The surface this binder covers, on a bacterial DUF5615 domain-containing protein, is built from helices, a strand and neighboring loops. It mixes nonpolar side chains with polar and positively charged ones.

Target sequence: MRIQLYIDEDAMAKILVKGLRARGIDVVTVFEEDMTGCADEEQLEYATNQKRTLYTFNVGDFCRIHKEYLTIGKFHAGIVVVNRTRYSVGDQIKRLSELIHKKSAEEMNNNLLFL

The binder is a helical miniprotein of 86 residues.

Starting sequence: SLRELLQAELDSIENLSPDFSAEMRSEQDKIIEELSAIPSLEEAAKKAEQMIDNFKLDEDDPVSRIVLQMMFGAYRVILEKIKAQQ

Co-folded model of the target and the binder:
């Protein structure tokens, strides 16, 4: 199956979301799902229940959560982290599009990738 | 073998991070060597976990990010192999 994205509160710039959708990528945001203000673990659980890869600028917290999940054998549907200042919105769109062309949604299961 | 699985994981990271350098290759080789020298999957998993726990991520350093990603990938592979033996 193709990767479907769940974009967290800090990463959901309108230009990014619009650009991804224009390329046929299935995207929902924390705001659209009424999940703003929820804890990081709740965001990951919600995205996982929808079979969506979580896209986030919160590198440190999700690296910690990912390690914890691997240690206890808890399932998640995938995490992509990126430092908020590393790539322009155009670069993010390009790199996310490349990722989705190279990997299936199933290949993201229990995986954390840096963009 | 564990070395082959780690090499496949590293090759996958390289497809997502085209700016791979000789320094990053050297760090990959060190990780592969260290874990491959451990004959027990359970001990290799403990070692990989300790490497992750002791790693100080520099978010502005692409080598640091790639190294941490490789450690997570290696740990996941080892845990899946342990699970498959049960």
């Amino acid at each position: 199956m193709r990767i479907q994205l769940y974009i967290d509160e800090d990463a959901m710039a309108k230009i990014l979301v619009k650009g991804l959708r224009a390329r046929g990528i299935d995207v929902v945001t924390v705001f659209e799902e009424d999940m703003t203000g929820c804890a990081d673990e709740e965001q990951l659980e919600y995205a996982t229940n929808q079979k969506r890869t979580l896209y986030t600028f919160n590198v440190g917290d999700f690296c910690r959560i990912h390690k914890e999940y691997l240690t206890i054998g808890k399932f998640h549907a995938g995490i992509v982290v990126v430092n908020r200042t590393r790539y322009s919105v155009g670069d993010q769109i390009k790199r996310l599009s490349e990722l989705i062309h190279k990997k299936s949604a199933e290949e993201m299961n229990n995986n954390l990738l840096f963009l | 073998s564990l070395r082959e699985l780690l090499q496949a994981e590293l090759d996958s990271i390289e497809n997502l991070s085209p700016d791979f350098s000789a320094e990053m290759r050297s760090e990959q080789d060190k990780i592969i060597e260290e874990l491959s020298a451990i004959p027990s999957l359970e001990e290799a998993a403990k070692k990989a976990e300790q490497m992750i726990d002791n790693f100080k991520l520099d978010e502005d350093d692409p080598v640091s990010r790639i190294v941490l990603q490789m450690m997570f990938g290696a740990y996941r592979v080892i845990l899946e192999k342990i699970k498959a033996q049960q």

Every structure and every effect on binding here is computed, not measured. Each round alters the parent sequence, meaning the best design so far, and replacements always refer to binder residues.

Round 1 makes N15->D + R65->A + F72->W. On helix 1, N15 hydrogen-bonds to target K102 through backbone. On helix 4, R65 lies against target R86 and F114, and F72 against target C63, H66 and K67. With these replacements, binding is expected to increase greatly, and the variant becomes the parent sequence. D15 only grazes target K102, A65 keeps target F114, and W72 trades target K67 for L70, L112 and F114. Removing a positive charge beside target R86 plausibly relieves repulsion, but no replacement is tested alone here.

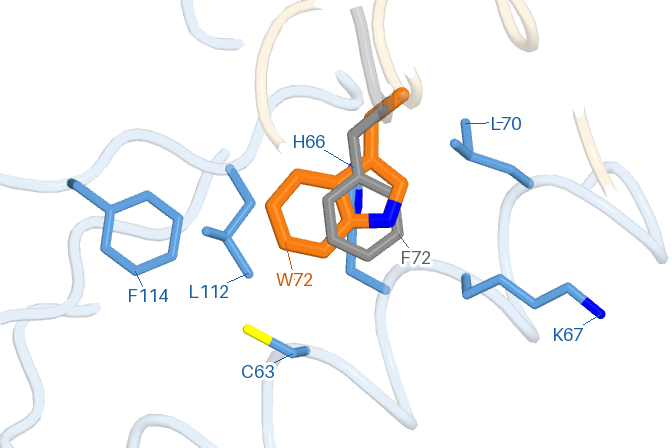
F72->W, with the old side chain gray, the new one orange, and target C63, H66, K67, L70, L112 and F114 blue. In every panel, a dashed line is a polar contact in that particular model; some don't hold up in repeat predictions, and the text doesn't count them.

Round 2 makes D60->W, at a loop residue that brushes target N83 and R86. Calculations indicate that this strongly disfavors complex formation. The model cannot place the binder reliably, perhaps because the loop has no room for so large a ring.

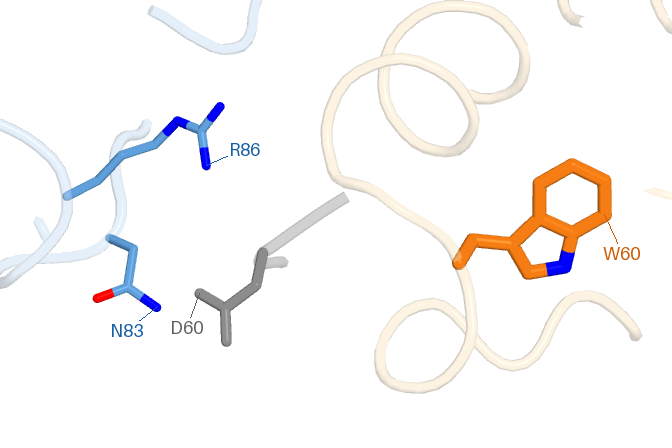
D60->W, overlaid on the earlier pose, near target N83 and R86.

Round 3 makes R76->Y on helix 4, where the arginine touches target L70 and N110 and hydrogen-bonds to N111. The variant is predicted to bind less tightly than the parent sequence. The tyrosine hydrogen-bonds to target H66 and the backbone of L112, but the binder shifts, and its L16 leaves target K102 and K103. The new bonds apparently do not repay what the shift costs.

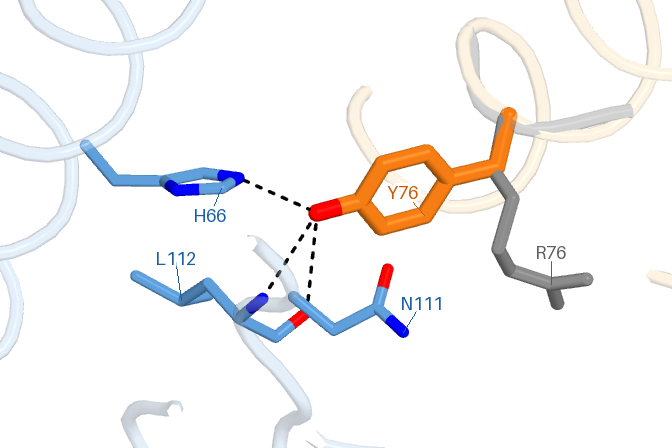
R76->Y near target H66, N111 and L112, with the old binder overlaid on the new pose.

Round 4 makes L79->V, farther along helix 4, where the leucine rests on target L70. The variant shows poorer predicted binding. Valine keeps no lasting contact with the target, probably because it is too short, and the salt bridge from binder E49 to target K67 also disappears.

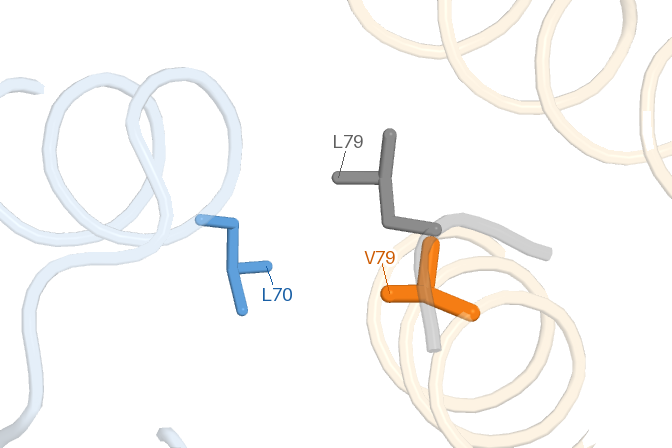
L79->V beside target L70.

Round 5 makes E59->I. This loop glutamate lies against target V59 and hydrogen-bonds to N83. The change increases the binder's computed affinity and joins the parent sequence. Isoleucine contacts both target residues, while binder D60 takes up a hydrogen bond to target N83. A nonpolar side chain may suit the target valine in this setting, with its neighbor supplying the polar bond.

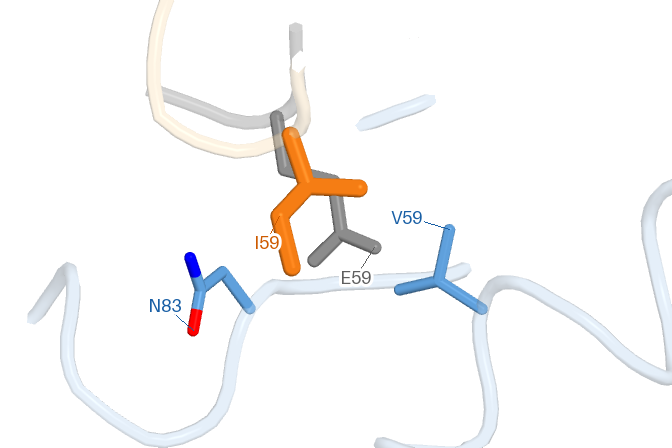
E59->I beside target V59 and N83.

Round 6 makes E49->D + W72->N. E49, on helix 3, forms a salt bridge with target K67, and W72 covers target C63, H66, L70, L112 and F114. Once both are replaced, binding is expected to fall sharply, and no dependable pose emerges. Asparagine probably cannot cover this largely nonpolar patch, and the shorter aspartate may miss the lysine, though the effects cannot be separated.

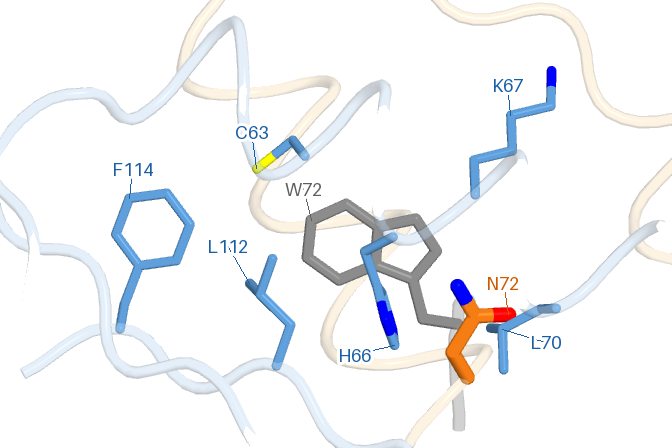
W72->N among target C63, H66, K67, L70, L112 and F114.

Round 7 makes L68->I + L79->F, both on helix 4. In the parent sequence, L68 grazes target C63 and F114, and L79 now meets target L70 only lightly. Calculations indicate that the pair strongly disfavors the complex. Yet I68 settles against target F114, and F79 against target L70 and T71. Binder Y75 loses its hydrogen bond to target T71, possibly through crowding by the new ring. Added contact need not make a better interface.

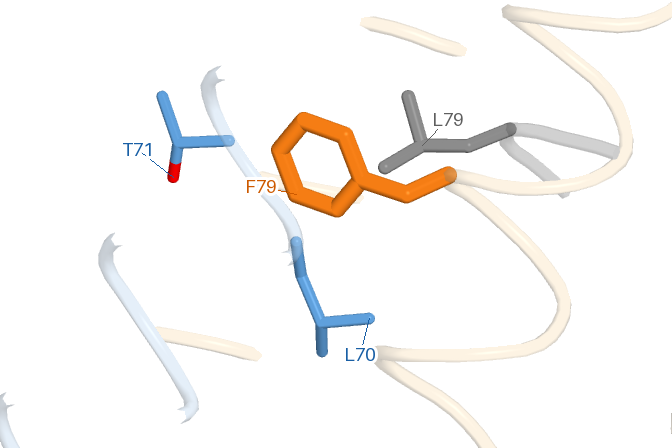
L79->F beside target L70 and T71.

Round 8 makes P62->K + R76->D. P62, early in helix 4, rests on target R86, while R76 engages target L70, N110 and N111. The variant is predicted to bind far less tightly than the parent sequence, and its placement is uncertain. Lysine could repel the target arginine, and aspartate may be too short to reach the partners of binder R76.

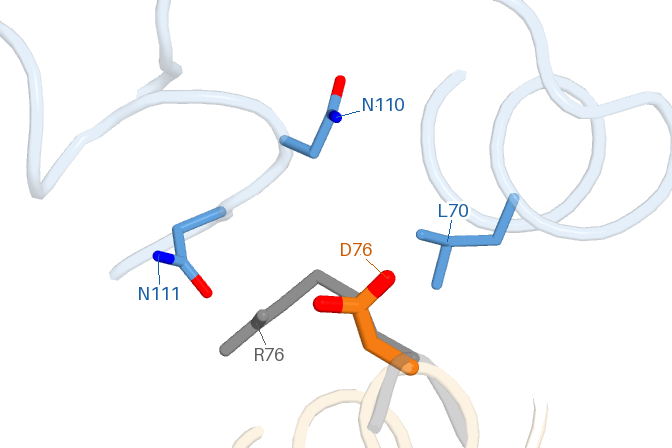
R76->D, overlaid on the earlier pose, near target L70, N110 and N111.

Round 9 makes D15->S + I59->V + D60->L. D15 has a backbone hydrogen bond with target K102, I59 touches target V59 and N83, and D60 hydrogen-bonds to that same asparagine. The variant shows much poorer modelled binding, with no trustworthy pose. Leucine's side chain cannot hydrogen-bond, which is one possible cause, but the other replacements may contribute.

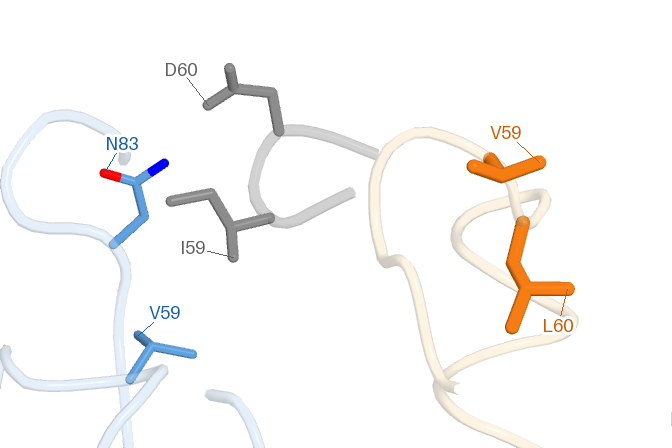
I59->V + D60->L, overlaid on the earlier pose, near target V59 and N83.

Round 10 makes D15->N, restoring the starting residue at the backbone hydrogen bond with target K102. The change leaves predicted affinity about the same, and the parent sequence keeps D15. The bond persists, as one might expect when it runs through backbone, so charge here seems to matter little.

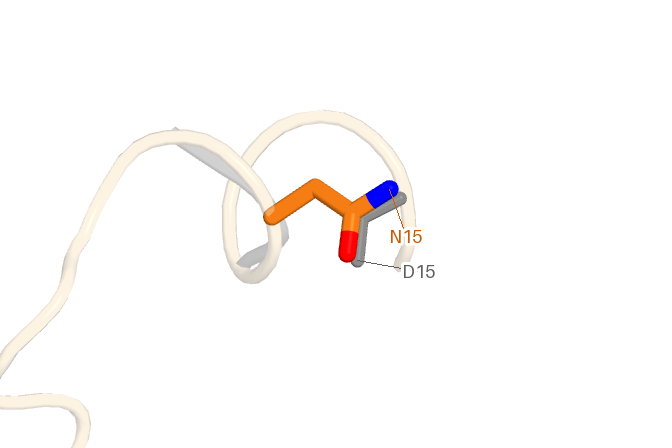
D15->N, with no target residue near enough to draw.

Round 11 makes Q69->M. This helix 4 glutamine lies on target L113 and hydrogen-bonds to the backbone of F114. With methionine in its place, binding is expected to drop steeply. M69 touches both target residues, but the hydrogen bond is gone. Because the side chains are similar in size, the likely cost is a backbone group on the target strand left without its partner.

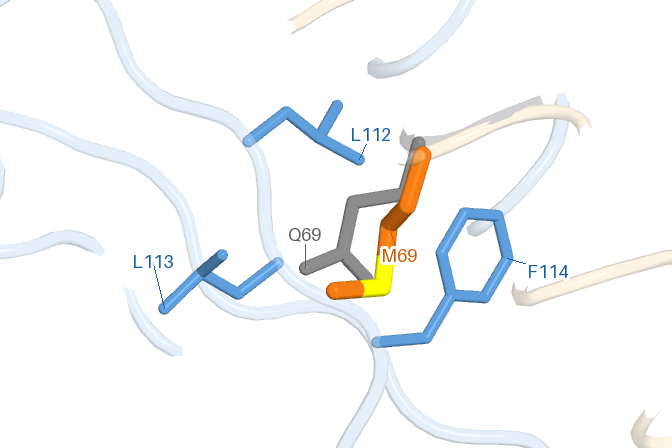
Q69->M beside target L112, L113 and F114.

Round 12 makes Q69->L + Y75->K. Q69 holds the target strand as before, and Y75, also on helix 4, covers target L70 and T71 and hydrogen-bonds to the threonine. By calculation, the pair heavily disfavors complex formation, and no reliable arrangement is found. Leucine, like methionine, lacks glutamine's amide, although losing the tyrosine ring may also matter.

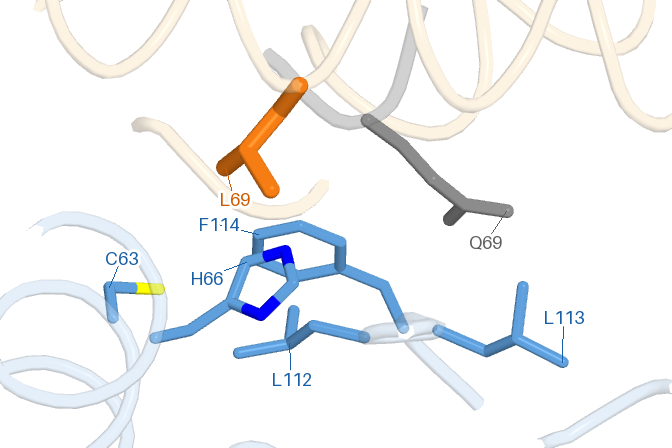
Q69->L near target C63, H66, L112, L113 and F114.

Round 13 makes E49->Q + P62->Q + R76->N. E49 pairs with target K67, P62 meets target R86, and R76 reaches target L70, N110 and N111. The variant is predicted to bind much less tightly than the parent sequence. Q49 and Q62 merely skim target T71 and R86, respectively, and N76 retains only target L70. Binder Y75 also loses its bond to target T71. The loss of several polar links probably adds up.

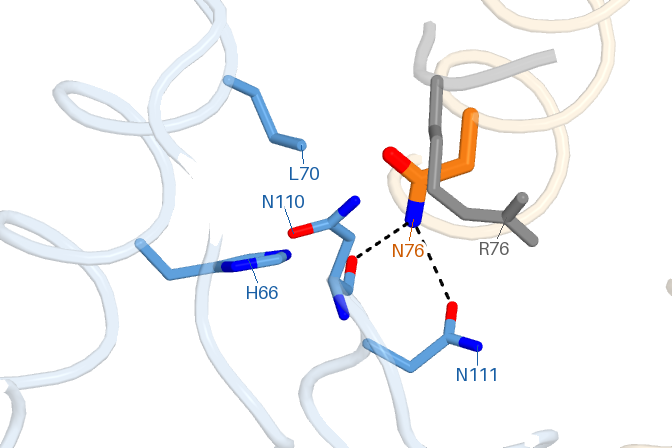
R76->N near target H66, L70, N110 and N111.

Round 14 makes W72->L, at the ring spanning target C63, H66, L70, L112 and F114. The variant shows far poorer computed binding and cannot be positioned with confidence. Being nonpolar is apparently not enough here, and the patch may need a broad, flat side chain.

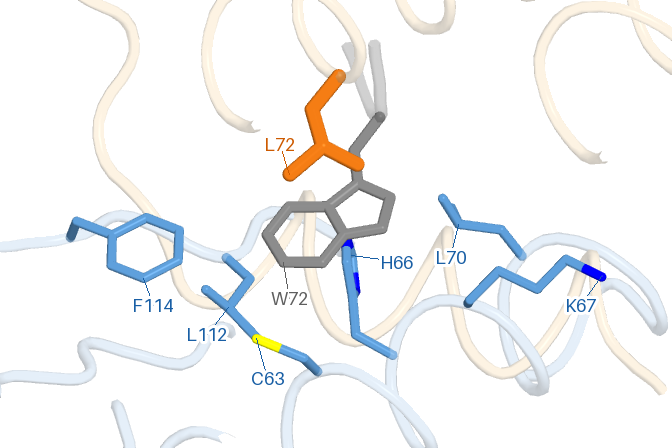
W72->L, overlaid on the earlier pose, among target C63, H66, K67, L70, L112 and F114.

Round 15 makes Q28->L + W72->F. Q28, on helix 2, has no consistent contact with the target, and W72 occupies the patch just described. The change greatly increases predicted affinity, and both replacements enter the parent sequence. F72 lies against target C63, H66, K67 and L112, while L28 stays out of the interface. Binder S12, I59 and L68 gain interactions with target K103, N83 and F114, respectively. The smaller ring may let the binder seat better, or leucine may stabilize its helix, so neither takes sole credit.

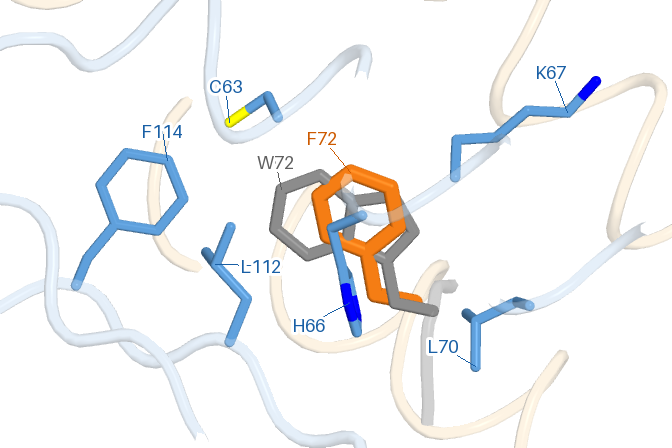
W72->F among target C63, H66, K67, L70, L112 and F114.

Round 16 makes D60->N + P62->D + Y75->L. D60 hydrogen-bonds to target N83, P62 touches target R86, and Y75 covers target L70 while bonding to T71. With all three replaced, binding is expected to decrease greatly, and the pose is unresolved. Leucine cannot supply tyrosine's hydrogen bond, and removing proline may unsettle the start of helix 4, but the cause remains open.

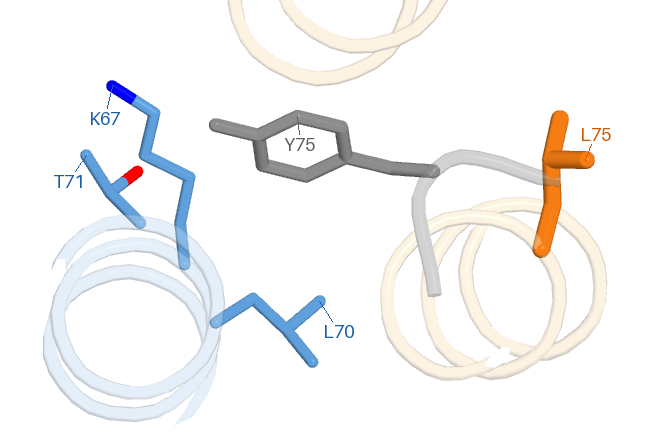
Y75->L, overlaid on the earlier pose, near target K67, L70 and T71.

Round 17 makes P62->W, at the proline resting on target R86. Calculations indicate that this is roughly neutral toward complex formation, so the parent sequence keeps proline. Tryptophan retains target R86 and reaches F114 and L115 as well. The position evidently accepts bulk, though the contacts do not explain why the added reach brings no gain.

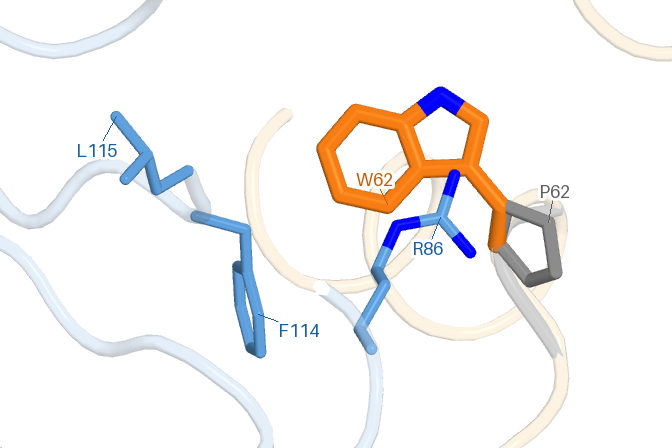
P62->W beside target R86, F114 and L115.

Round 18 makes F72->I, where the ring meets target C63, H66, K67 and L112. The variant is predicted to bind less tightly than the parent sequence. Isoleucine keeps only target C63 and H66, and binder L57 and L68 both leave target F114. As with leucine, a branched side chain seems a poor substitute for an aromatic face.

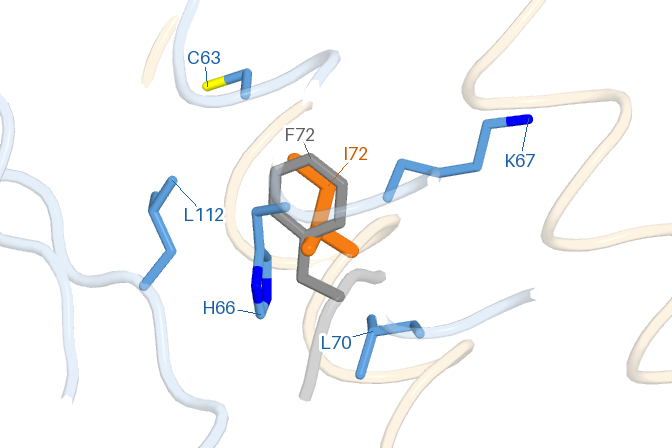
F72->I among target C63, H66, K67, L70 and L112.

Round 19 makes I59->E. The isoleucine touches target V59 and N83 and has a backbone hydrogen bond with the latter. The variant shows essentially unchanged predicted binding, and I59 stays. Glutamate contacts both target residues and hydrogen-bonds to the asparagine. Isoleucine's advantage in round 5 therefore seems to depend on the surrounding sequence.

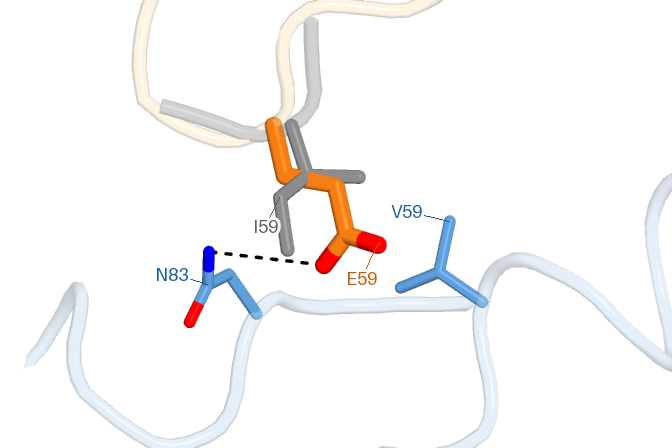
I59->E beside target V59 and N83.

The best design overall is the parent sequence from round 15, which differs from the start by N15->D + Q28->L + E59->I + R65->A. It is predicted to bind far better than the starting design, with a confidently modelled interface.

Final sequence: SLRELLQAELDSIEDLSPDFSAEMRSELDKIIEELSAIPSLEEAAKKAEQMIDNFKLDIDDPVSAIVLQMMFGAYRVILEKIKAQQ

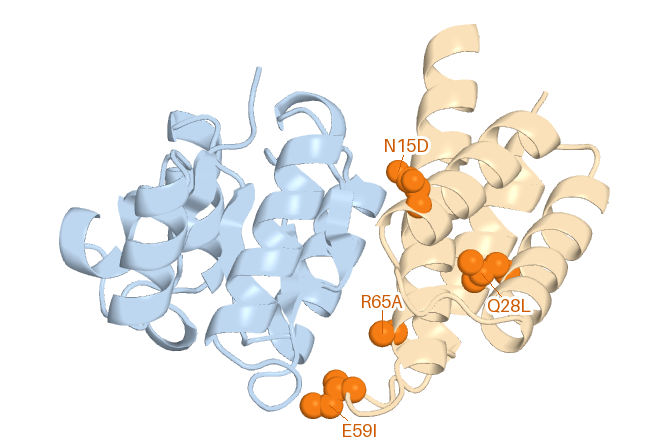
The whole final complex, with the target pale blue, the binder pale orange, and side chains that differ from the start as orange spheres.

The predictions favor an interface carried by binder helix 4. Position 72 needs an aromatic ring against target C63, H66, K67 and L112, with phenylalanine in the best design. Position 69 favors glutamine, which can hydrogen-bond to the backbone of target F114. Around target L70, the preferred binder residues are L79, R76 bonding to target N111, and Y75 bonding to target T71, although the tyrosine is never replaced alone. Near target R86, the favored designs have a small, uncharged residue at binder position 65, also untested in isolation, while position 62 accepts proline or tryptophan.

Around this center, the best model pairs acidic binder E49 and D53 with target K67, bonds binder D60 to target N83, and sets nonpolar binder L16 against target L99, K102 and K103. Binder position 15 tolerates aspartate or asparagine, and 59 isoleucine or glutamate. The predictions argue against a nonaromatic residue at 72, a nonpolar one at 69, tryptophan at 60, valine at 79, and giving up the arginine at 76.